Designing a minibinder against an IS111A/IS1328/IS1533 transposase domain

The target is the transposase IS111A/IS1328/IS1533 N-terminal domain-containing protein from Bacillaceae.

Target sequence: MNPVIGLDVAKGESQVQAFLEKKKPYKKSFKVAHTLDGLDELHTFIKEVEELTETRPPIVLESTGIMCLLYSILKN

Starting minibinder: GVIKRLKEIAKEYEDASDNLRTVMYTMMLIILMEKKAAGGGDDEDDSEEELNEMMRNLRKKQKKLYKKMKAKQAAAAKAAKKSKSNQ

In silico complex, binder last:
């Protein structure tokens, strides 16, 4: 299987959606807050997908959004 | 505390792809920045010195990732410009 996890990074939270195969979603999409609890939830979900597929899922994210976030963090 | 847990998670992703590392380190930095900003009201076991040290290390790692991604973006833009001017 070729799993992938898509992230849509927003202010204060991110939307998460996993696919176990091309166009085959795994579970409903959900939000994780940008907090320790949200990070733990995301971490646990990534491990769950890895166990199901025996493959660490690559992350697909909007490069423009994450680049802006990285720049803001580095500038400060 | 928070710092210990973040270090445990970071260790699991040290060998991850650039995108996964970017996401994890970014979320960790956001968490630490908000904790520092709210520090007057929060009860944390971790010292401010430990907090600042971890943030510095993560920013260094993110700086390397930012440079790598910026180089890829610049290369893609240059290639697109060459294609367009040849049309």
């Amino acid at each position: 299987m070729n799993p992938v996890i898509g992230l849509d990074v927003a202010k204060g939270e991110s939307q998460v959606q996993a696919f176990l195969e091309k166009k085959k979603p795994y579970k409903k999409s959900f939000k994780v807050a940008h907090t320790l609890d949200g990070l733990d939830e995301l971490h646990t979900f990534i491990k769950e997908v890895e166990e199901l597929t025996e493959t660490r899922p690559p992350i697909v994210l909007e490069s423009t959004g994450i680049m802006c976030l990285l720049y803001s963090i580095l500038k400060n | 505390g928070v710092i210990k847990r973040l270090k445990e998670i970071a260790k699991e992703y040290e060998d991850a792809s650039d995108n996964l590392r970017t996401v994890m380190y970014t979320m960790m930095l956001i968490i630490l920045m908000e904790k520092k900003a709210a520090g007057g009201g929060d009860d944390e076991d971790d010292s401010e010195e430990e907090l600042n040290e971890m943030m510095r290390n993560l920013r260094k790692k993110q700086k390397k990732l930012y440079k790598k991604m910026k180089a890829k973006q610049a290369a893609a833009a240059k290639a697109a410009k060459k294609s367009k001017s040849n049309q």

All structures and binding effects described here are computational predictions, judged at the interface rather than measured.

1. The first candidate makes L29->R and I31->N in helix 2 of the starting design, our initial reference. L29 rests against target I73, and I31 against target T35 and L39. Were the binder to take on both mutations, the predicted result would be a large loss of binding. No reliable bound arrangement emerges, so there are no new contacts to read. Putting a charge and an amide against largely nonpolar surface is the likely problem, though we cannot apportion the blame.

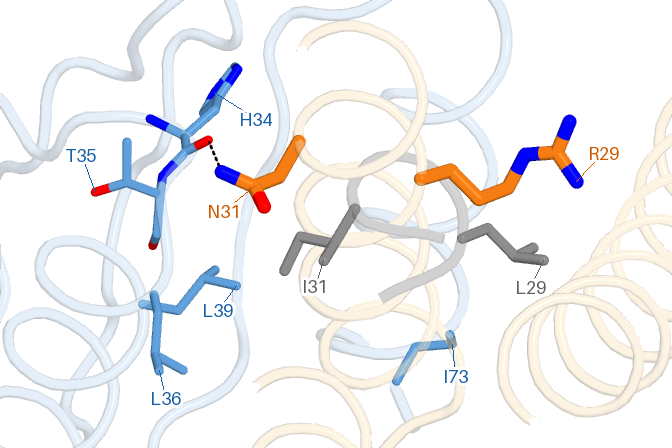
Binder mutations L29->R and I31->N near target T35, L39 and I73, with old side chains in gray, new ones in orange and target residues in blue. Here and below, any dashes link polar atoms that lie close in one sampled model; only those that persist from model to model count as bonds in the text.

2. Next is Q73->K in helix 3, where the glutamine only grazes target M67. This mutation is predicted to leave binding essentially as it is. The lysine brushes target S63 instead, and one long polar side chain probably serves as well as another at the rim of the interface. The reference stays.

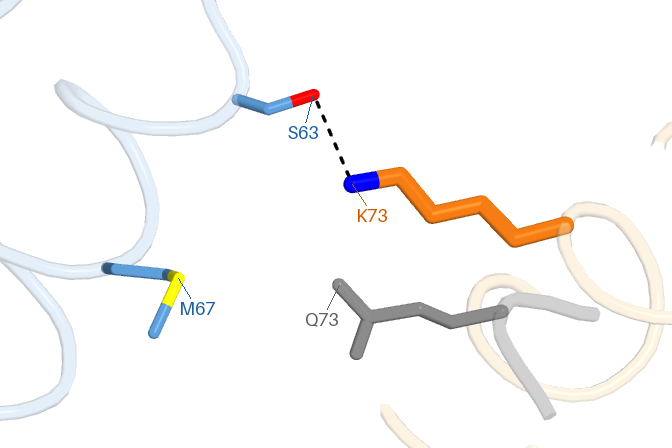
Binder mutation Q73->K beside target S63 and M67.

3. In helix 1, L6->F is paired with I9->V. L6 lies on target L36, while I9 meets L39 and H43 of the same target helix. With these mutations, predicted binding comes out weaker than for the reference, and both are dropped. The phenylalanine still reaches L36, but the valine holds no consistent contact. Shortening residue 9 may loosen the fit between the helices, although the bulkier ring at position 6 could also contribute.

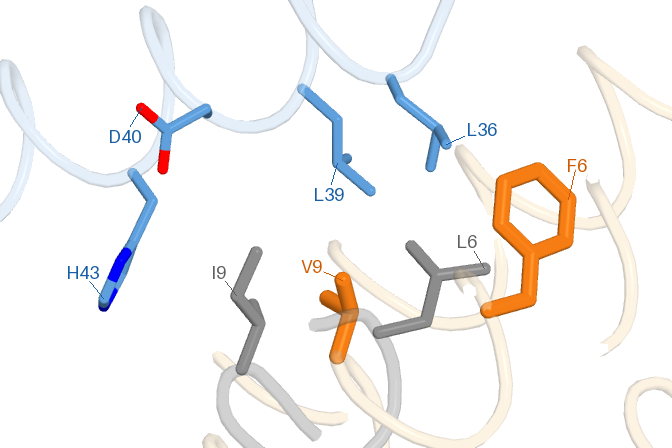
Binder mutations L6->F and I9->V with target L36, L39, D40 and H43.

4. This candidate combines Y13->F in helix 1 with M27->H in helix 2. Y13 leans on target H43 and hydrogen-bonds to it, and M27 sits against target H34 and L39. Under this pair, the modelled affinity moves sharply downward, so the reference is unchanged. F13 touches target H43 and I46 but has no hydroxyl for the hydrogen bond. H27 keeps the methionine's partners and adds a hydrogen bond to H34, while binder I31 picks up target L36. The lost tyrosine bond may be responsible, or the stiff, polar imidazole may suit the site less well than a flexible methionine.

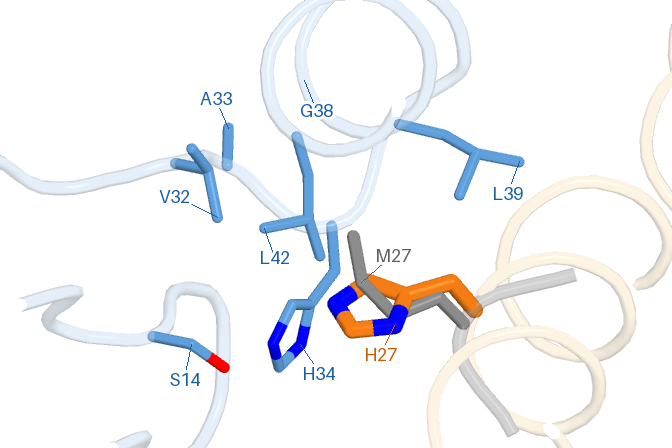
Binder mutation M27->H among target V32, H34, L39 and L42.

5. Y66->I replaces a helix 3 tyrosine that spreads across target M67, L70, Y71 and L74. Engineered into the reference, the mutation roughly preserves predicted binding. The isoleucine retains only L70. Binder M33 gains target N76, but binder Q62 leaves target L70 and binder E12 loses its salt bridge to target K47. The contacts do not explain so neutral a result; apparently the ring contributes less than its footprint suggests. With no gain, the tyrosine stays.

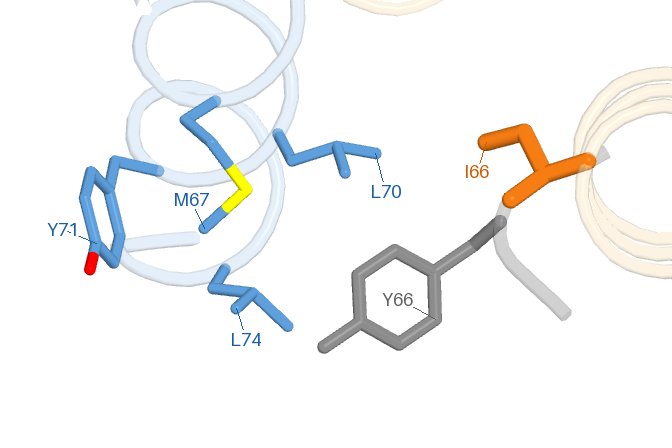
Binder mutation Y66->I facing target M67, L70, Y71 and L74.

6. Farther along helix 3, K70->V changes a lysine that makes only glancing contact with target M67. Were the binder to adopt it, the expected result would be an improvement in binding, and this candidate becomes the reference. The valine settles against M67, while binder T26 gains target L70 and binder R59 gains target L74. A nonpolar group suits a methionine neighbour, but the benefit may come from closer seating along this target helix more than from anything unique to valine.

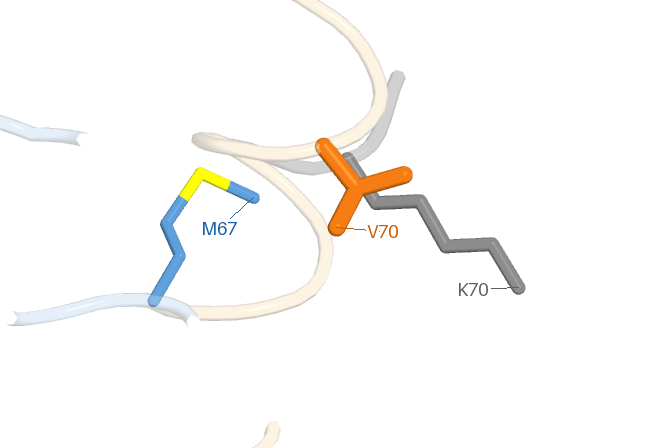
Binder mutation K70->V next to target M67.

7. Here I9->V is combined with L20->V in helix 2. In the reference, I9 contacts target L39 and L20 contacts I59 on a target strand. The prediction for the pair is greatly weakened binding, and neither is kept. V9 holds on to L39 this time, but V20 only skims target P57 and I59. Binder V23 picks up I59, while binder N19, T22 and I30 lose target L61, I66 and I73, respectively. Too short a side chain at position 20 could unsettle helix 2, though the mutation at position 9 may share the cost.

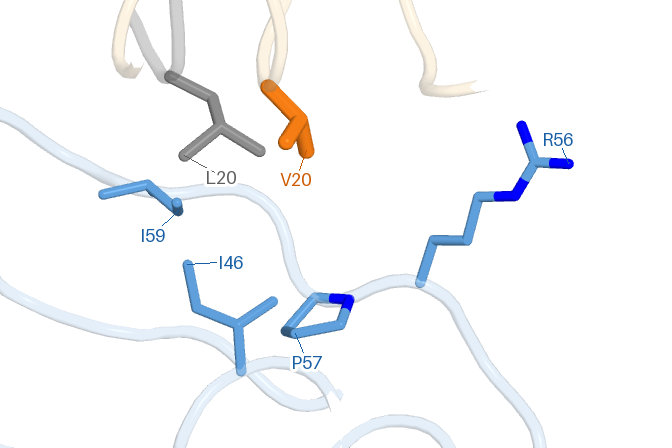
Binder mutation L20->V near target I46, R56, P57 and I59.

8. R21->F and M27->A both fall in helix 2. R21 has no regular partner on the target, whereas M27 lies against target H34 and L39. With these mutations, predicted binding comes out far weaker than for the reference, and they are discarded. The complex cannot be modelled with confidence. Alanine would plausibly leave a hollow where the methionine sat, but the new aromatic at position 21 might also disturb the binder itself.

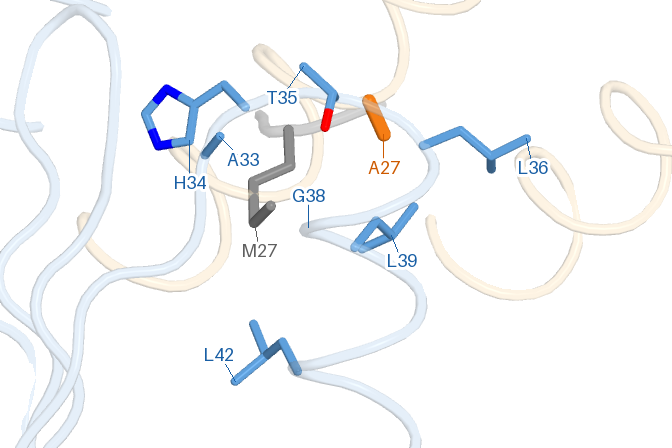
Binder mutation M27->A, laid onto the reference pose, with target H34, L39 and L42.

9. The next candidate joins Y13->F to V23->F. Y13 hydrogen-bonds to target H43 and lies against both it and I46; V23, in helix 2, sits on target strand residues L7 and L61. Under these mutations, the computed affinity falls steeply, and the reference stands. F13 keeps the packing without the hydrogen bond. F23 reaches widely, to target L7, V9, S14, L42, L61 and I66, but binder N19 loses target I59, including its backbone hydrogen bond. Target L70 also passes from binder T26 to T22. The ring may be wedging helix 2 out of position, although the missing hydroxyl at 13 is another suspect.

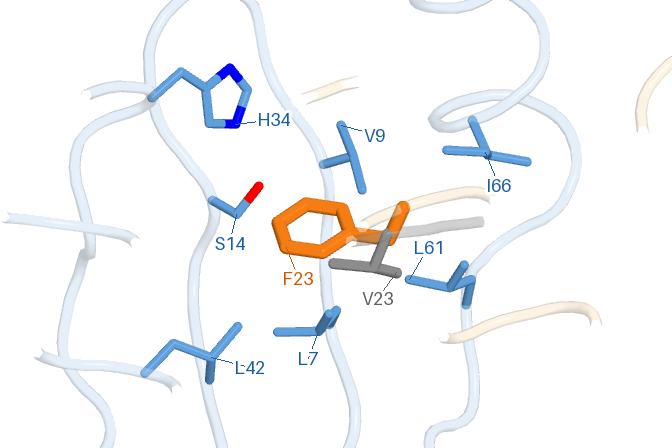
Binder mutation V23->F surrounded by target L7, V9, S14, L42, L61 and I66.

10. Y13->W comes with A16->G, in the loop after helix 1. The tyrosine has its hydrogen bond to target H43 and its packing with H43 and I46, and the alanine just reaches target R56. Introduced into the reference, the pair loosens predicted binding considerably and is set aside. W13 covers the same residues without the hydrogen bond, and G16 remains marginal. Binder E12 now bonds to H43, but binder T26, I30 and R59 lose target L70, I73 and L74, respectively. A larger ring or a floppier loop could have shifted the whole binder.

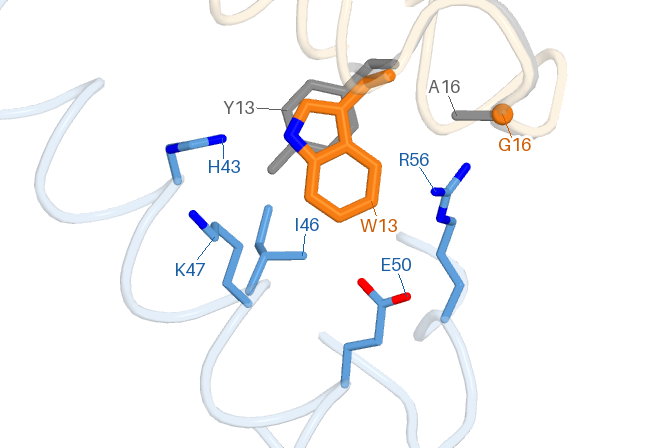
Binder mutations Y13->W and A16->G with target H43, I46, K47 and R56.

11. In helix 2, M27->F accompanies E34->L. The methionine contacts target H34 and L39, and the glutamate has no stable partner on the target. If the binder took on both, we would expect a loss of binding, so neither goes forward. F27 extends its reach to target V32 and L42, while L34 only brushes H34. Despite some gains elsewhere, binder N19 loses its packing on target I59 and L61, and binder V23 loses target L7. The rigid ring may fill its own site at the expense of the fit against the strands, though its effect is not isolated.

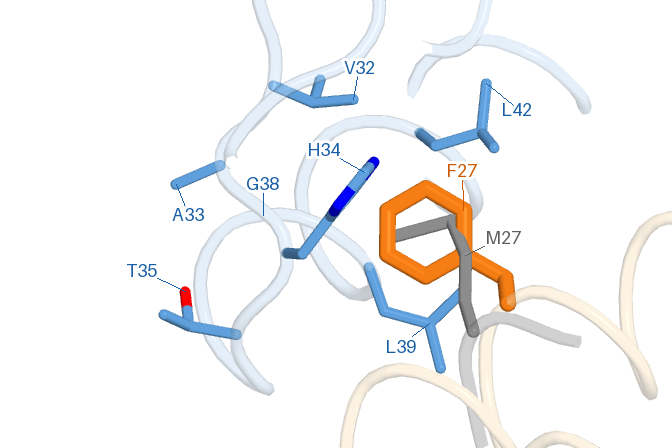
Binder mutation M27->F among target V32, H34, L39 and L42.

12. R59->D and K63->Y alter helix 3. Both original residues lie against target L74, and R59 also hydrogen-bonds to the backbone of target I73. In the prediction, this pair weakens binding to the target, and the reference is retained. Y63 keeps L74, but D59 scarcely reaches I73, and binder Q62 loses L74. Arginine can donate a hydrogen bond to an exposed carbonyl at the end of a helix, whereas aspartate is short and unfavourably charged for that role. That is a plausible cause, without clearing the tyrosine.

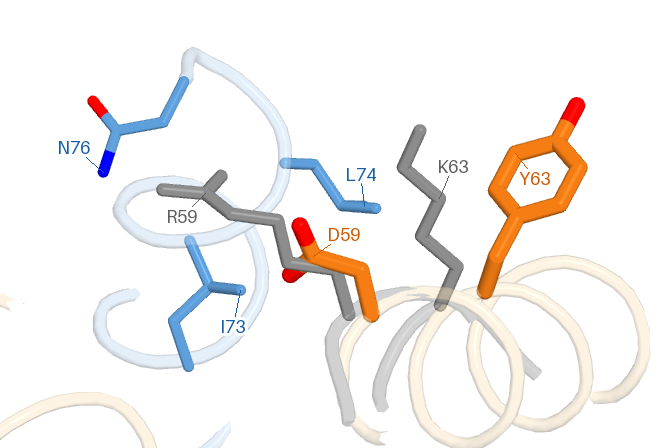
Binder mutations R59->D and K63->Y beside target I73, L74 and N76.

13. Now E34->K in helix 2 is paired with M55->I in helix 3. Neither original residue contacts the target consistently. With these mutations, predicted binding comes out stronger than for the reference, and the candidate takes its place. K34 hydrogen-bonds to the backbone of H34 in a target loop, while I55 stays off the interface. Binder Y13 and L20 gain target R56, and binder R59 bonds to the backbone of target L74, though binder T22 loses target I66. Lysine offers a donor that glutamate lacks, which is an attractive explanation, but I55 could be helping through the binder's own fold.

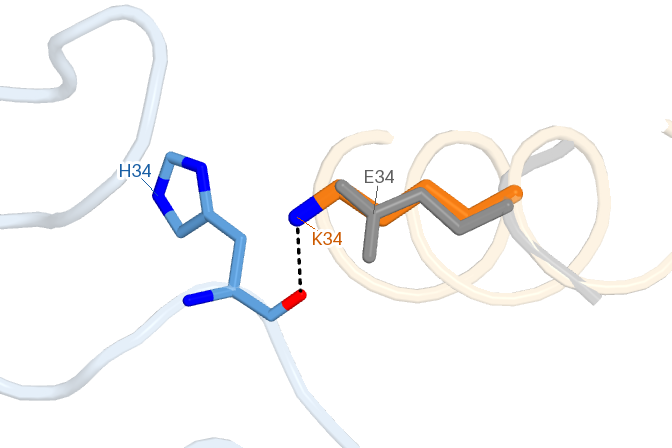
Binder mutation E34->K next to target H34.

14. This candidate makes M24->L in helix 2 and E50->G in helix 3. M24 rests on target L39, and E50 has no lasting contact with the target. Under the two mutations, the predicted affinity moves upward, and both enter the reference. L24 only grazes L39, and G50 remains off the interface. Binder E12 gains a hydrogen bond to target H43 but loses its backbone hydrogen bond with target R56; binder L20 also leaves R56, and binder L6 leaves target L36. These contacts do not account for the improvement.

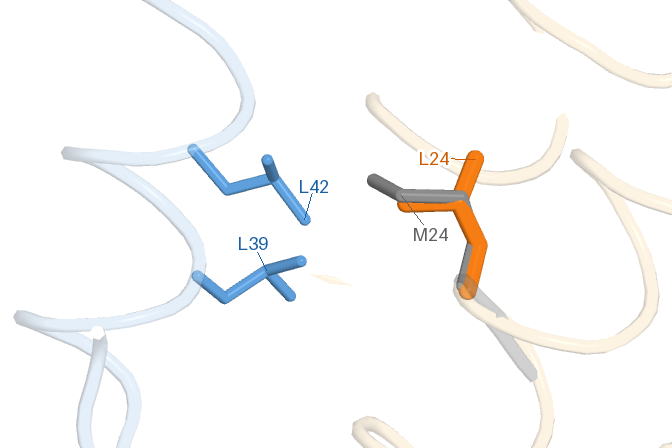
Binder mutation M24->L near target L39 and L42.

15. I9->N in helix 1 is combined with Q73->L in helix 3. I9 lies on target L39, while Q73 lightly touches target S63 and M67. Built into the reference, these mutations greatly loosen predicted binding, so they are left behind. N9 still meets L39, and L73 remains at the fringe of M67. Binder L6 regains target L36, but binder Y13 loses target R56. Since position 73 is peripheral, the likelier cost is pressing a polar amide against a leucine that cannot hydrogen-bond with it through its side chain.

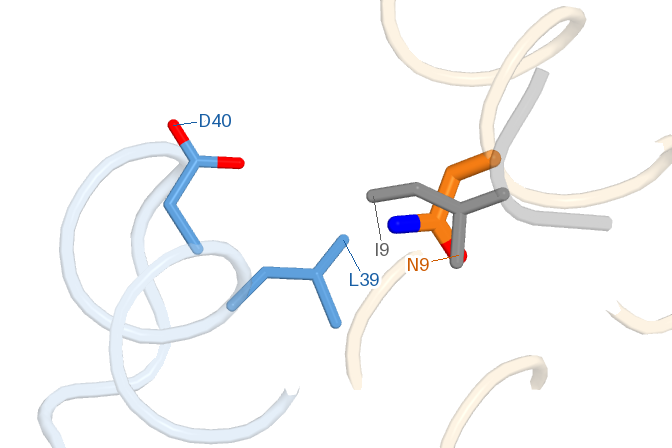
Binder mutation I9->N with target L39 and D40.

16. V70->K restores the original lysine in helix 3, together with Q73->K. V70 sits against target M67, and Q73 skims target S63 and M67. Were the binder to carry both, the predicted result would be little or no change in binding, and the reference stays. K70 now packs against M67, presumably through its aliphatic stem, while K73 brushes target S63 and T64. In this background valine is evidently dispensable, perhaps because either side chain can supply the M67 contact.

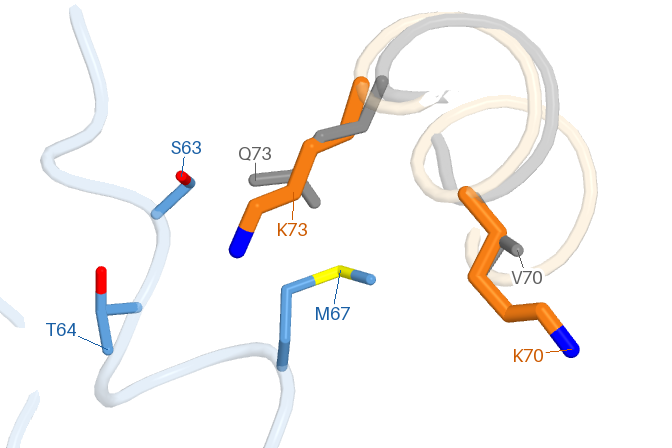
Binder mutations V70->K and Q73->K beside target S63, T64 and M67.

17. L20->F enlarges the helix 2 leucine that contacts target I59. On its own, this mutation is predicted to weaken binding severely, and it is not adopted. The ring touches target I46 and R56 as well as I59, and binder M27 gains target L42, so the contacts alone do not explain the loss. Given that the candidate with valine here also fared poorly, the site may need leucine's particular size and shape.

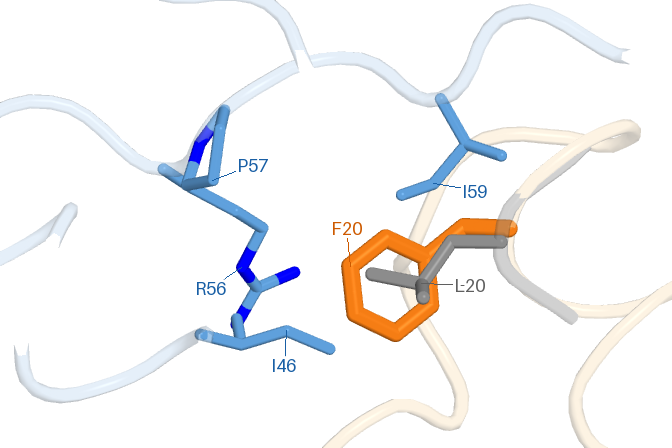
Binder mutation L20->F among target I46, R56, P57 and I59.

The best design is candidate 14, which carries M24->L, E34->K, E50->G, M55->I and K70->V. Its interface is confidently modelled, and its predicted binding is far better than that of the starting design.

Final sequence: GVIKRLKEIAKEYEDASDNLRTVLYTMMLIILMKKKAAGGGDDEDDSEEGLNEMIRNLRKKQKKLYKKMVAKQAAAAKAAKKSKSNQ

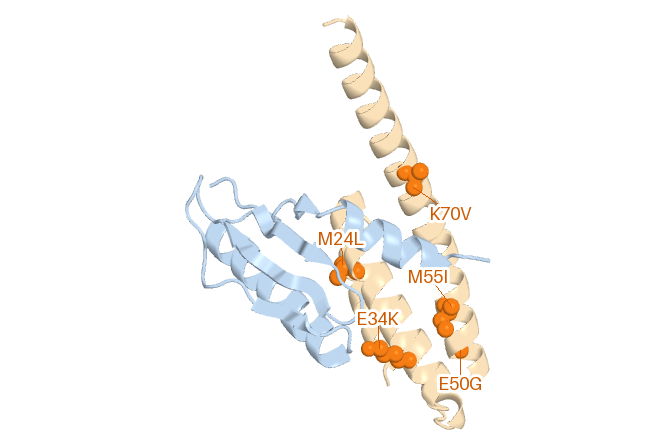
The final complex, with the target in pale blue, the binder in pale orange and side chains that differ from the start as orange spheres.

The predictions favor a nonpolar core of medium-sized side chains on the binder's helix 2: L20 on target I59, V23 on target L7, V9 and L61, M27 on target H34 and L39, L29 on target I73, and I31 on target T35 and L39. Helix 1 extends this surface with I9 on target L39. Candidates that shrink these residues, make them polar or swap in aromatic rings all have weaker predicted binding, even when the ring touches more of the target. Only at position 20 is this shown by a single mutation.

Around that core, the favored design places hydrogen-bonding groups: binder Y13 at target H43, and binder N19, K34 and R59 at the backbone of target I59, H34 and I73, respectively. Binder R5 and E12 add salt bridges to target D40 and K47, although neither was mutated. The predictions argue for keeping the tyrosine at 13 and avoiding an acid at 59, with the caution that both lessons come from paired mutations. The later part of helix 3 is more forgiving: position 66 accepts tyrosine or isoleucine, 73 accepts glutamine or lysine, and 70 appears to need only a side chain that can settle against target M67.